A binder at this site has to grip the edges and faces of β-strands, where aromatic and aliphatic side chains lie among lysines, an aspartate and a proline-rich turn. It must cover the nonpolar surface without leaving polar groups, including those of the backbone, stranded without partners. The target is an (S)-ureidoglycine aminohydrolase cupin domain-containing protein from a flowering plant, and the binder is a nanobody. All structures here are computational predictions, and the effects described come from scoring their interfaces, not from measurement.

Target sequence: MASSSSSNPEDMSTDPSNLTILVERDPPESRLAELGIKSWPKWGCPPGKFPLKFEAKQTSYLLKGKVKAYIKESSECVEFGARDLVTIPKGLSCTWDVSIAVDKHYKFDPS

Starting nanobody: DVQLVESGGGLVQPGGSLRLSCAASESIFSDYLMAWYRQGPGEQRELVAVITNTGSTNYADSVKGRFTISRDNAKNMVYLLMSNLRPEDTAVYYCNRGMGGPWGQGTQVTVSS

Predicted starting complex, target first:
Amino acid sequence: MASSSSSNPEDMSTDPSNLTILVERDPPESRLAELGIKSWPKWGCPPGKFPLKFEAKQTSYLLKGKVKAYIKESSECVEFGARDLVTIPKGLSCTWDVSIAVDKHYKFDPS
Amino acid sequence: DVQLVESGGGLVQPGGSLRLSCAASESIFSDYLMAWYRQGPGEQRELVAVITNTGSTNYADSVKGRFTISRDNAKNMVYLLMSNLRPEDTAVYYCNRGMGGPWGQGTQVTVSS
């Protein structure tokens, strides 16, 4: 249920596009170590274009890849690739256009 | 929208073979990247294999050369052919559209002597 519980006429315009993909480019090794990247499961795919829906928040660190992510019902396109730390919020729908095969560590956060 | 139903699991001896099937609803199945995952006892769910909408594939290192993912878009089916099975392949196997849920019930594969 949407959180416009403060029951507000203008708040009914709460914008679902406030869901976005956050990209931290080339984070330092200390940050990756603090996150525990090496213990996260691996994921990868060849190039292609396909829809995705994230039922839980996902944090990913790309070892290889190049992706353009087009967020559903938004004009926003987010690009990311090798050495990027990417955070995708729960509930986000997007289309990935992968031009370089992806090899990444990832972690779902069910909270 | 899309519903995915896994089947074909069972008990098999080491060195054996098994073919898993994933039936998808008829909607826009052919546009999707499809994947098999597995989760062993006390383990995190891990990627096994991926097949893109155009048929390109990727495999986890632990199954490369032994497992083959394929798809039949006309029938909305994805398959995982597992050969030379090992006890460490014992897991519940799940079909999914890439890397997000929702997750179905999966199909149990048990490799035991």

Numbering runs sequentially along each chain and follows no antibody scheme. In the starting model, the nanobody's L33, Y37, L47 and M99 gather around target W43, while CDR2 lies along the target stretch from G44 to K49. Each mutant is compared with its parent, the best design up to that point.

## Mutant 1: V50T and N58Y

With V50T and N58Y in CDR2, the mutant scores above the starting design. V50 rested against target C45, whereas T50 touches W43 and hydrogen-bonds to the G44 backbone. Y58 gives up the asparagine's bond to that backbone and lays its ring against G44 and C45. Binder N53 loses its bond to the target K49 backbone. The swaps may be complementary, one taking over the polar role while the other covers more surface, but neither is isolated. Both are carried forward.

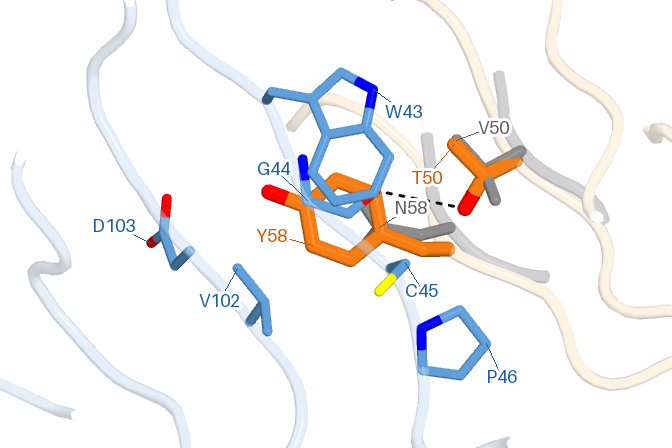
N58Y and V50T near target W43, G44, C45 and D103, with old side chains in gray, new ones in orange and target residues in blue. Only one of the repeated predictions is pictured each time, with dashes for its possible hydrogen bonds; the text goes by what most predictions agree on, which may be fewer bonds.

## Mutant 2: G98F

G98F, in CDR3, scores far below the parent. The glycine only grazed target W43 and L52, and the phenylalanine presses against both. However, binder M99 trades target W96 for Y106 and F108, and binder L33 loses C45. The added bulk probably displaces neighbours that were already well seated.

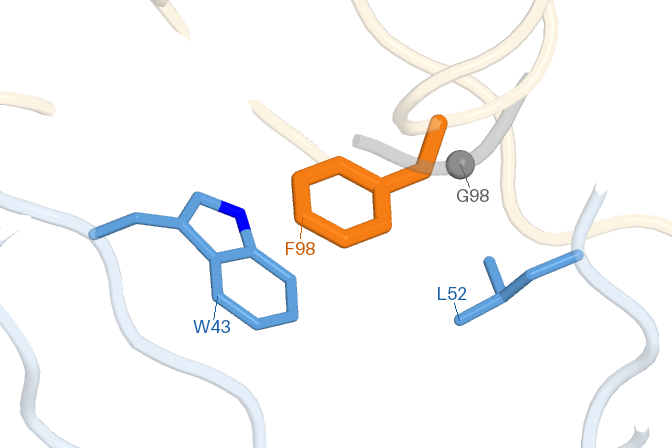
G98F beside target W43 and L52.

## Mutant 3: Y58R and G98D

Combining Y58R with G98D puts the mutant far below the parent. R58 keeps the contacts with target G44 and C45 and reaches P46, while D98 only brushes L52 and K53. Binder M99 gains a backbone hydrogen bond to target Y106, but T50 loses both its W43 contact and its bond to G44. That disruption may explain the drop, and either swap could be responsible.

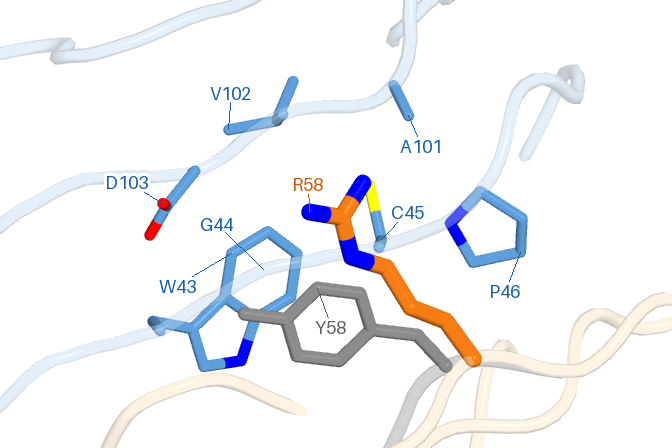
Y58R with target G44, C45, P46 and D103.

## Mutant 4: L33P and Y58N

The pair L33P and Y58N scores far below the parent. L33, in CDR1, lay against target W43, C45 and F50, and Y58 covered G44 and C45. The mutant cannot be placed reliably, so its contacts are unknown. Proline shortens the side chain and removes a backbone NH, while asparagine gives up the ring, and their effects cannot be separated.

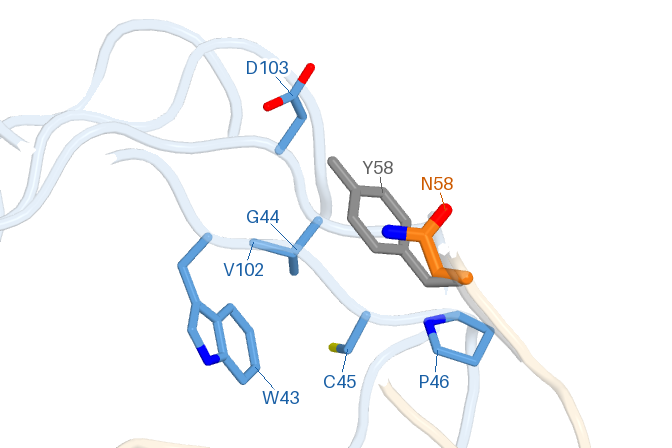
Y58N near target G44, C45 and D103, with the mutant laid onto the parent's pose.

## Mutant 5: L33R

L33R alone falls far below the parent. The nanobody adopts a different pose, in which R33 touches target W43 and Y106 and forms a main-chain hydrogen bond with K42. The leucine's contacts with C45 and F50 are gone. A charged side chain seems poorly suited to the nonpolar patch that leucine occupied.

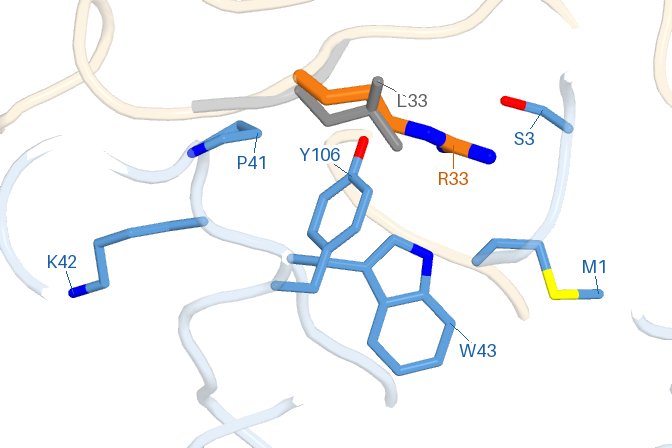
L33R with target K42, W43 and Y106, with the parent laid onto the new pose.

## Mutant 6: D31S and G100D

Swapping in D31S in CDR1 and G100D in CDR3 gives a score below the parent's. Position 31 skims target K49, F50 and P51 both before and after. D100 hydrogen-bonds to the backbone of target E55 and A56 and meets F108, which glycine hardly reached. These gains do not explain the decline, although placing a carboxylate near E55 or removing one near K49 could carry a cost.

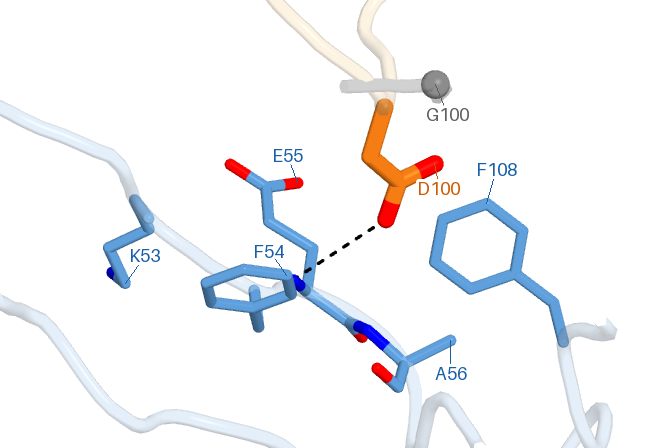
G100D beside target E55, A56 and F108.

## Mutant 7: Y58V and G100F

A mutant carrying Y58V and G100F scores far below the parent, and its placement is uncertain. Valine offers less surface to target G44 and C45 than tyrosine did. Phenylalanine adds a ring where glycine only just reached target F108. Either lost coverage or crowding could be at work.

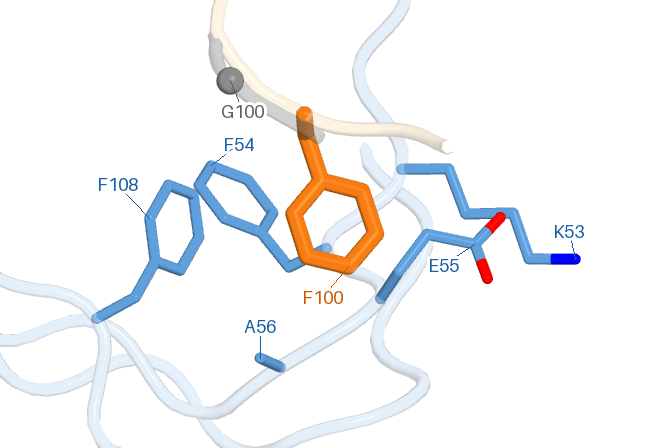
G100F near target E55, A56 and F108, with the mutant laid onto the parent's pose.

## Mutant 8: S56I

S56I, in CDR2, comes in below the parent. Serine and isoleucine both rest against target P46, so the contacts alone do not explain the difference. The larger nonpolar side chain finds no new partner, and its β-branch may fit awkwardly beside the turn.

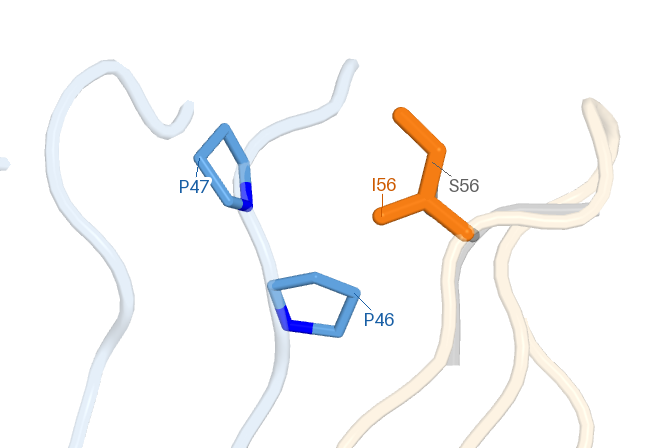
S56I next to target P46 and P47.

## Mutant 9: Y58D

Y58D leaves the mutant far below the parent, without a dependable binding mode. This swap isolates position 58. Aspartate lacks the ring that covered target G44 and C45, and in the parent's pose it would bring negative charge near target D103. Both changes plausibly contribute.

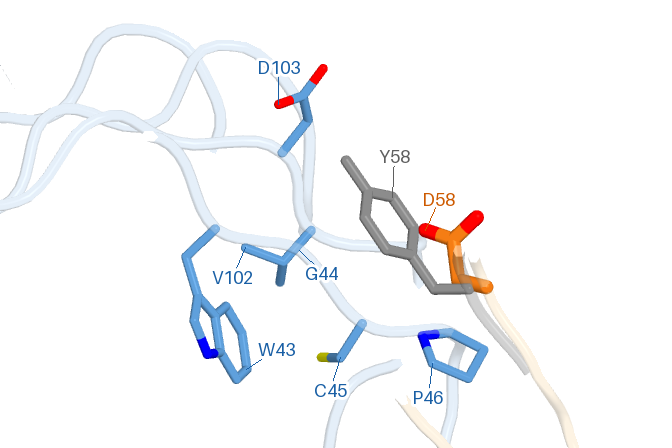
Y58D near target G44, C45 and D103, with the mutant laid onto the parent's pose.

## Mutant 10: Y58P and G101Q

Together, Y58P and G101Q score far below the parent. The prediction does not settle on a trustworthy complex. Proline removes the ring from target G44 and C45 and may distort the nanobody's strand. G101, in CDR3, made only glancing contact with target E55, and the effect of glutamine there remains unresolved.

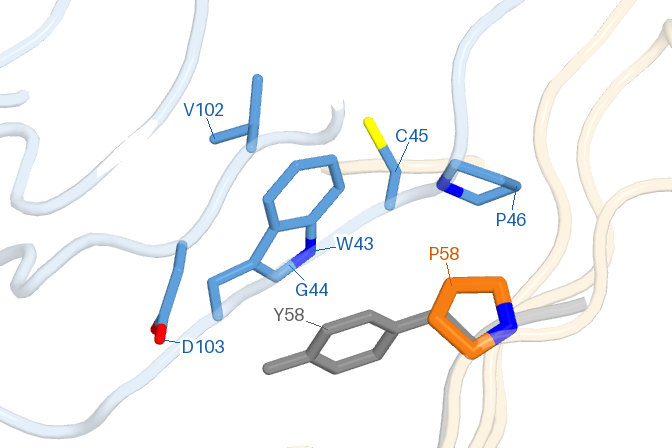
Y58P near target G44, C45 and D103, with the mutant laid onto the parent's pose.

## Mutant 11: L33Q

With L33Q, the score drops far below the parent's. No reliable arrangement replaces the one in which leucine met target W43, C45 and F50. Glutamine is neutral and close to leucine in size, so this result and L33R together suggest that polarity, even without charge, is unwelcome here.

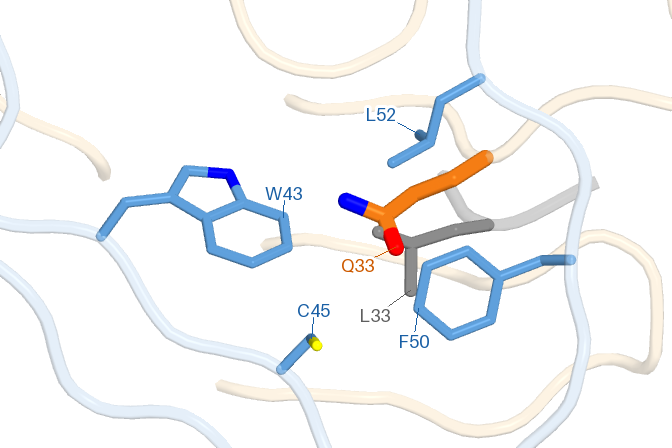
L33Q with target W43, C45, F50 and L52.

## Mutant 12: S56N

S56N scores above the parent. Asparagine keeps the serine's contact with target P46 and adds a hydrogen bond to the P47 backbone. Proline has no backbone NH but does offer a carbonyl, which the amide appears long enough to reach. Elsewhere, the backbone of binder G98 regains a bond to target W43 that was present at the start. This mutant becomes the parent.

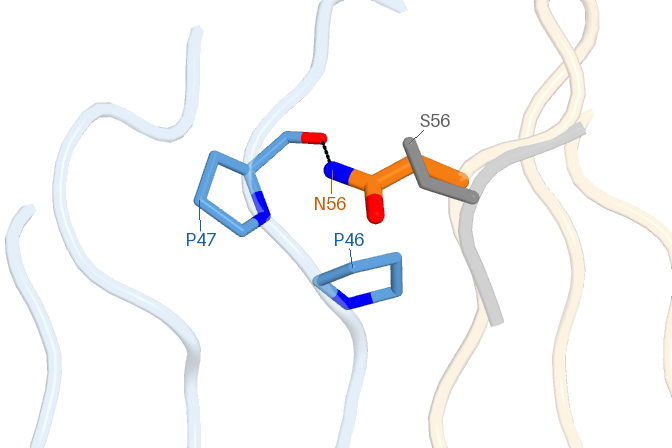
S56N next to target P46 and P47.

## Mutant 13: N56T

N56T lands far below the new parent. Threonine still touches target P46, but the hydrogen bond to P47 disappears. Like serine, it carries a hydroxyl that is probably too close to the main chain to make that bond, and it shares isoleucine's β-branch.

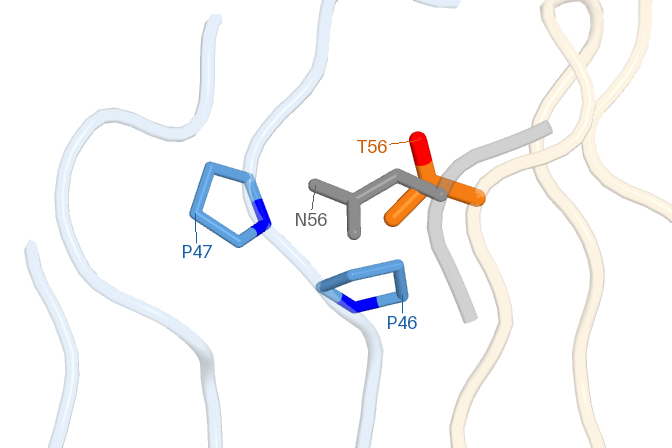
N56T next to target P46 and P47.

## Mutant 14: N56W and Y58L

The double swap N56W and Y58L scores far below the parent and yields no credible docked structure. Tryptophan replaces the small amide that bonded to target P47, and leucine replaces the ring over G44 and C45. The result fits the preferences seen at both positions but cannot be assigned to either.

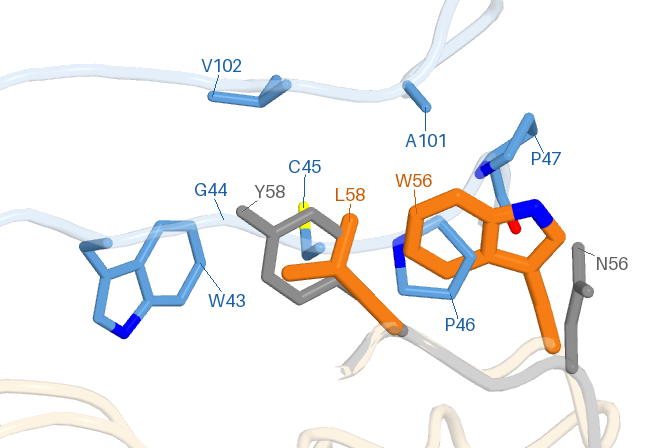
Y58L and N56W near target G44, C45, P46 and P47, with the mutant laid onto the parent's pose.

## Mutant 15: Y32E

Y32E, in CDR1, lifts the score above the parent's. Tyrosine lay against target P51, whereas glutamate scarcely reaches it and gains no salt bridge or hydrogen bond. The contacts do not account for the improvement, though they suggest that the ring was dispensable. The swap is kept.

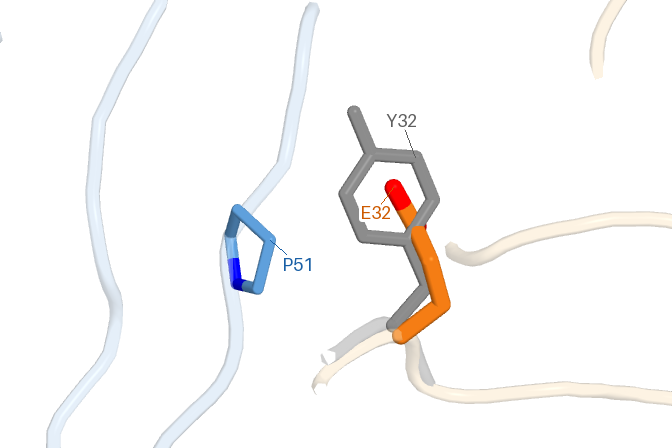
Y32E beside target P51.

## Mutant 16: Y58K

Y58K scores far below the parent. In this parent, Y58 hydrogen-bonds to target D103 as well as covering G44 and C45. Lysine might in principle pair with D103, yet the mutant has no well-supported position on the target. Since both charges fail as single swaps, the tyrosine's flat ring and terminal hydroxyl probably matter more than charge complementarity.

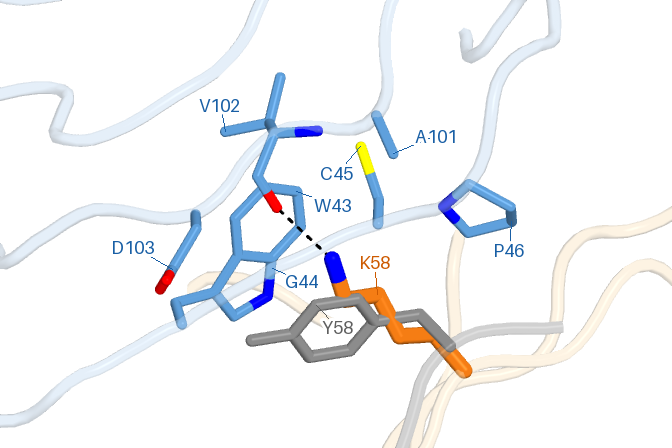
Y58K with target G44, C45 and D103.

## Mutant 17: T50I and Y58I

T50I with Y58I gives a score far below the parent's, and the modelled complex is unreliable. Isoleucine side chains can supply neither the T50 hydrogen bond to target G44 nor the Y58 bond to D103. Nonpolar bulk seems insufficient, although the individual costs are unknown.

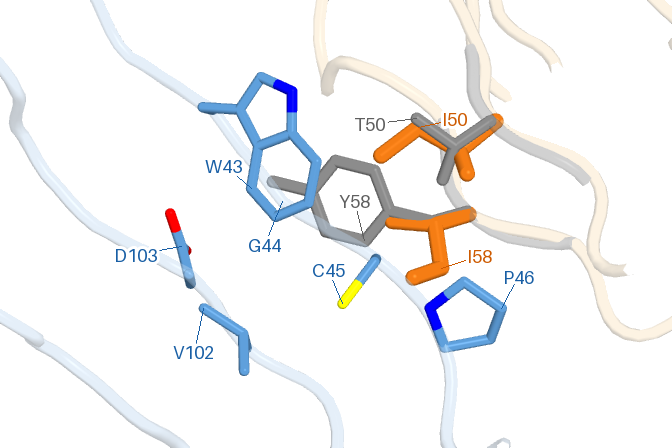
Y58I and T50I near target W43, G44, C45 and D103, with the mutant laid onto the parent's pose.

## The resulting design

The best design is mutant 15, which carries Y32E, V50T, S56N and N58Y. It scores far above the starting nanobody, and its interface is predicted with confidence.

Final nanobody: DVQLVESGGGLVQPGGSLRLSCAASESIFSDELMAWYRQGPGEQRELVATITNTGNTYYADSVKGRFTISRDNAKNMVYLLMSNLRPEDTAVYYCNRGMGGPWGQGTQVTVSS

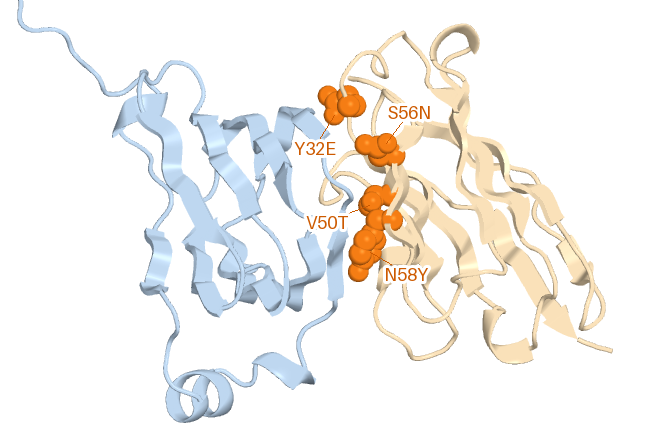
The whole final complex, with the target in pale blue, the nanobody in pale orange and side chains that differ from the start as orange spheres.

## What this target wants

The predictions favor a nonpolar core around target W43. Binder L33 covers W43, C45 and F50, and M99 reaches W43, L52, F54, W96 and K104. Framework Y37 and L47 also meet W43, the tyrosine with a hydrogen bond. Of these binder positions only 33 is varied, and leucine is preferred there to arginine or glutamine.

Along the target's turn, the models favor CDR2 side chains that combine close contact with well-placed hydrogen bonds. Threonine at 50 bonds to the G44 backbone, though its contribution is never isolated. T52 rests against P46 and F50, and asparagine at 56 reaches the P47 backbone. Tyrosine at 58 covers G44 and C45 and bonds to D103, and every mutant that replaces it scores far below its parent. At the rim, D31 contacts target P51, and glutamate is favored over tyrosine at 32 for reasons that remain unclear.

The predictions argue against polar residues at 33, β-branched residues at 56, loss of the tyrosine at 58 and a large ring at 98. Glycine is also the safer choice at 100 and 101, although these positions change only alongside other swaps. Additional contacts do not by themselves raise the score, particularly when they come with the loss of existing ones.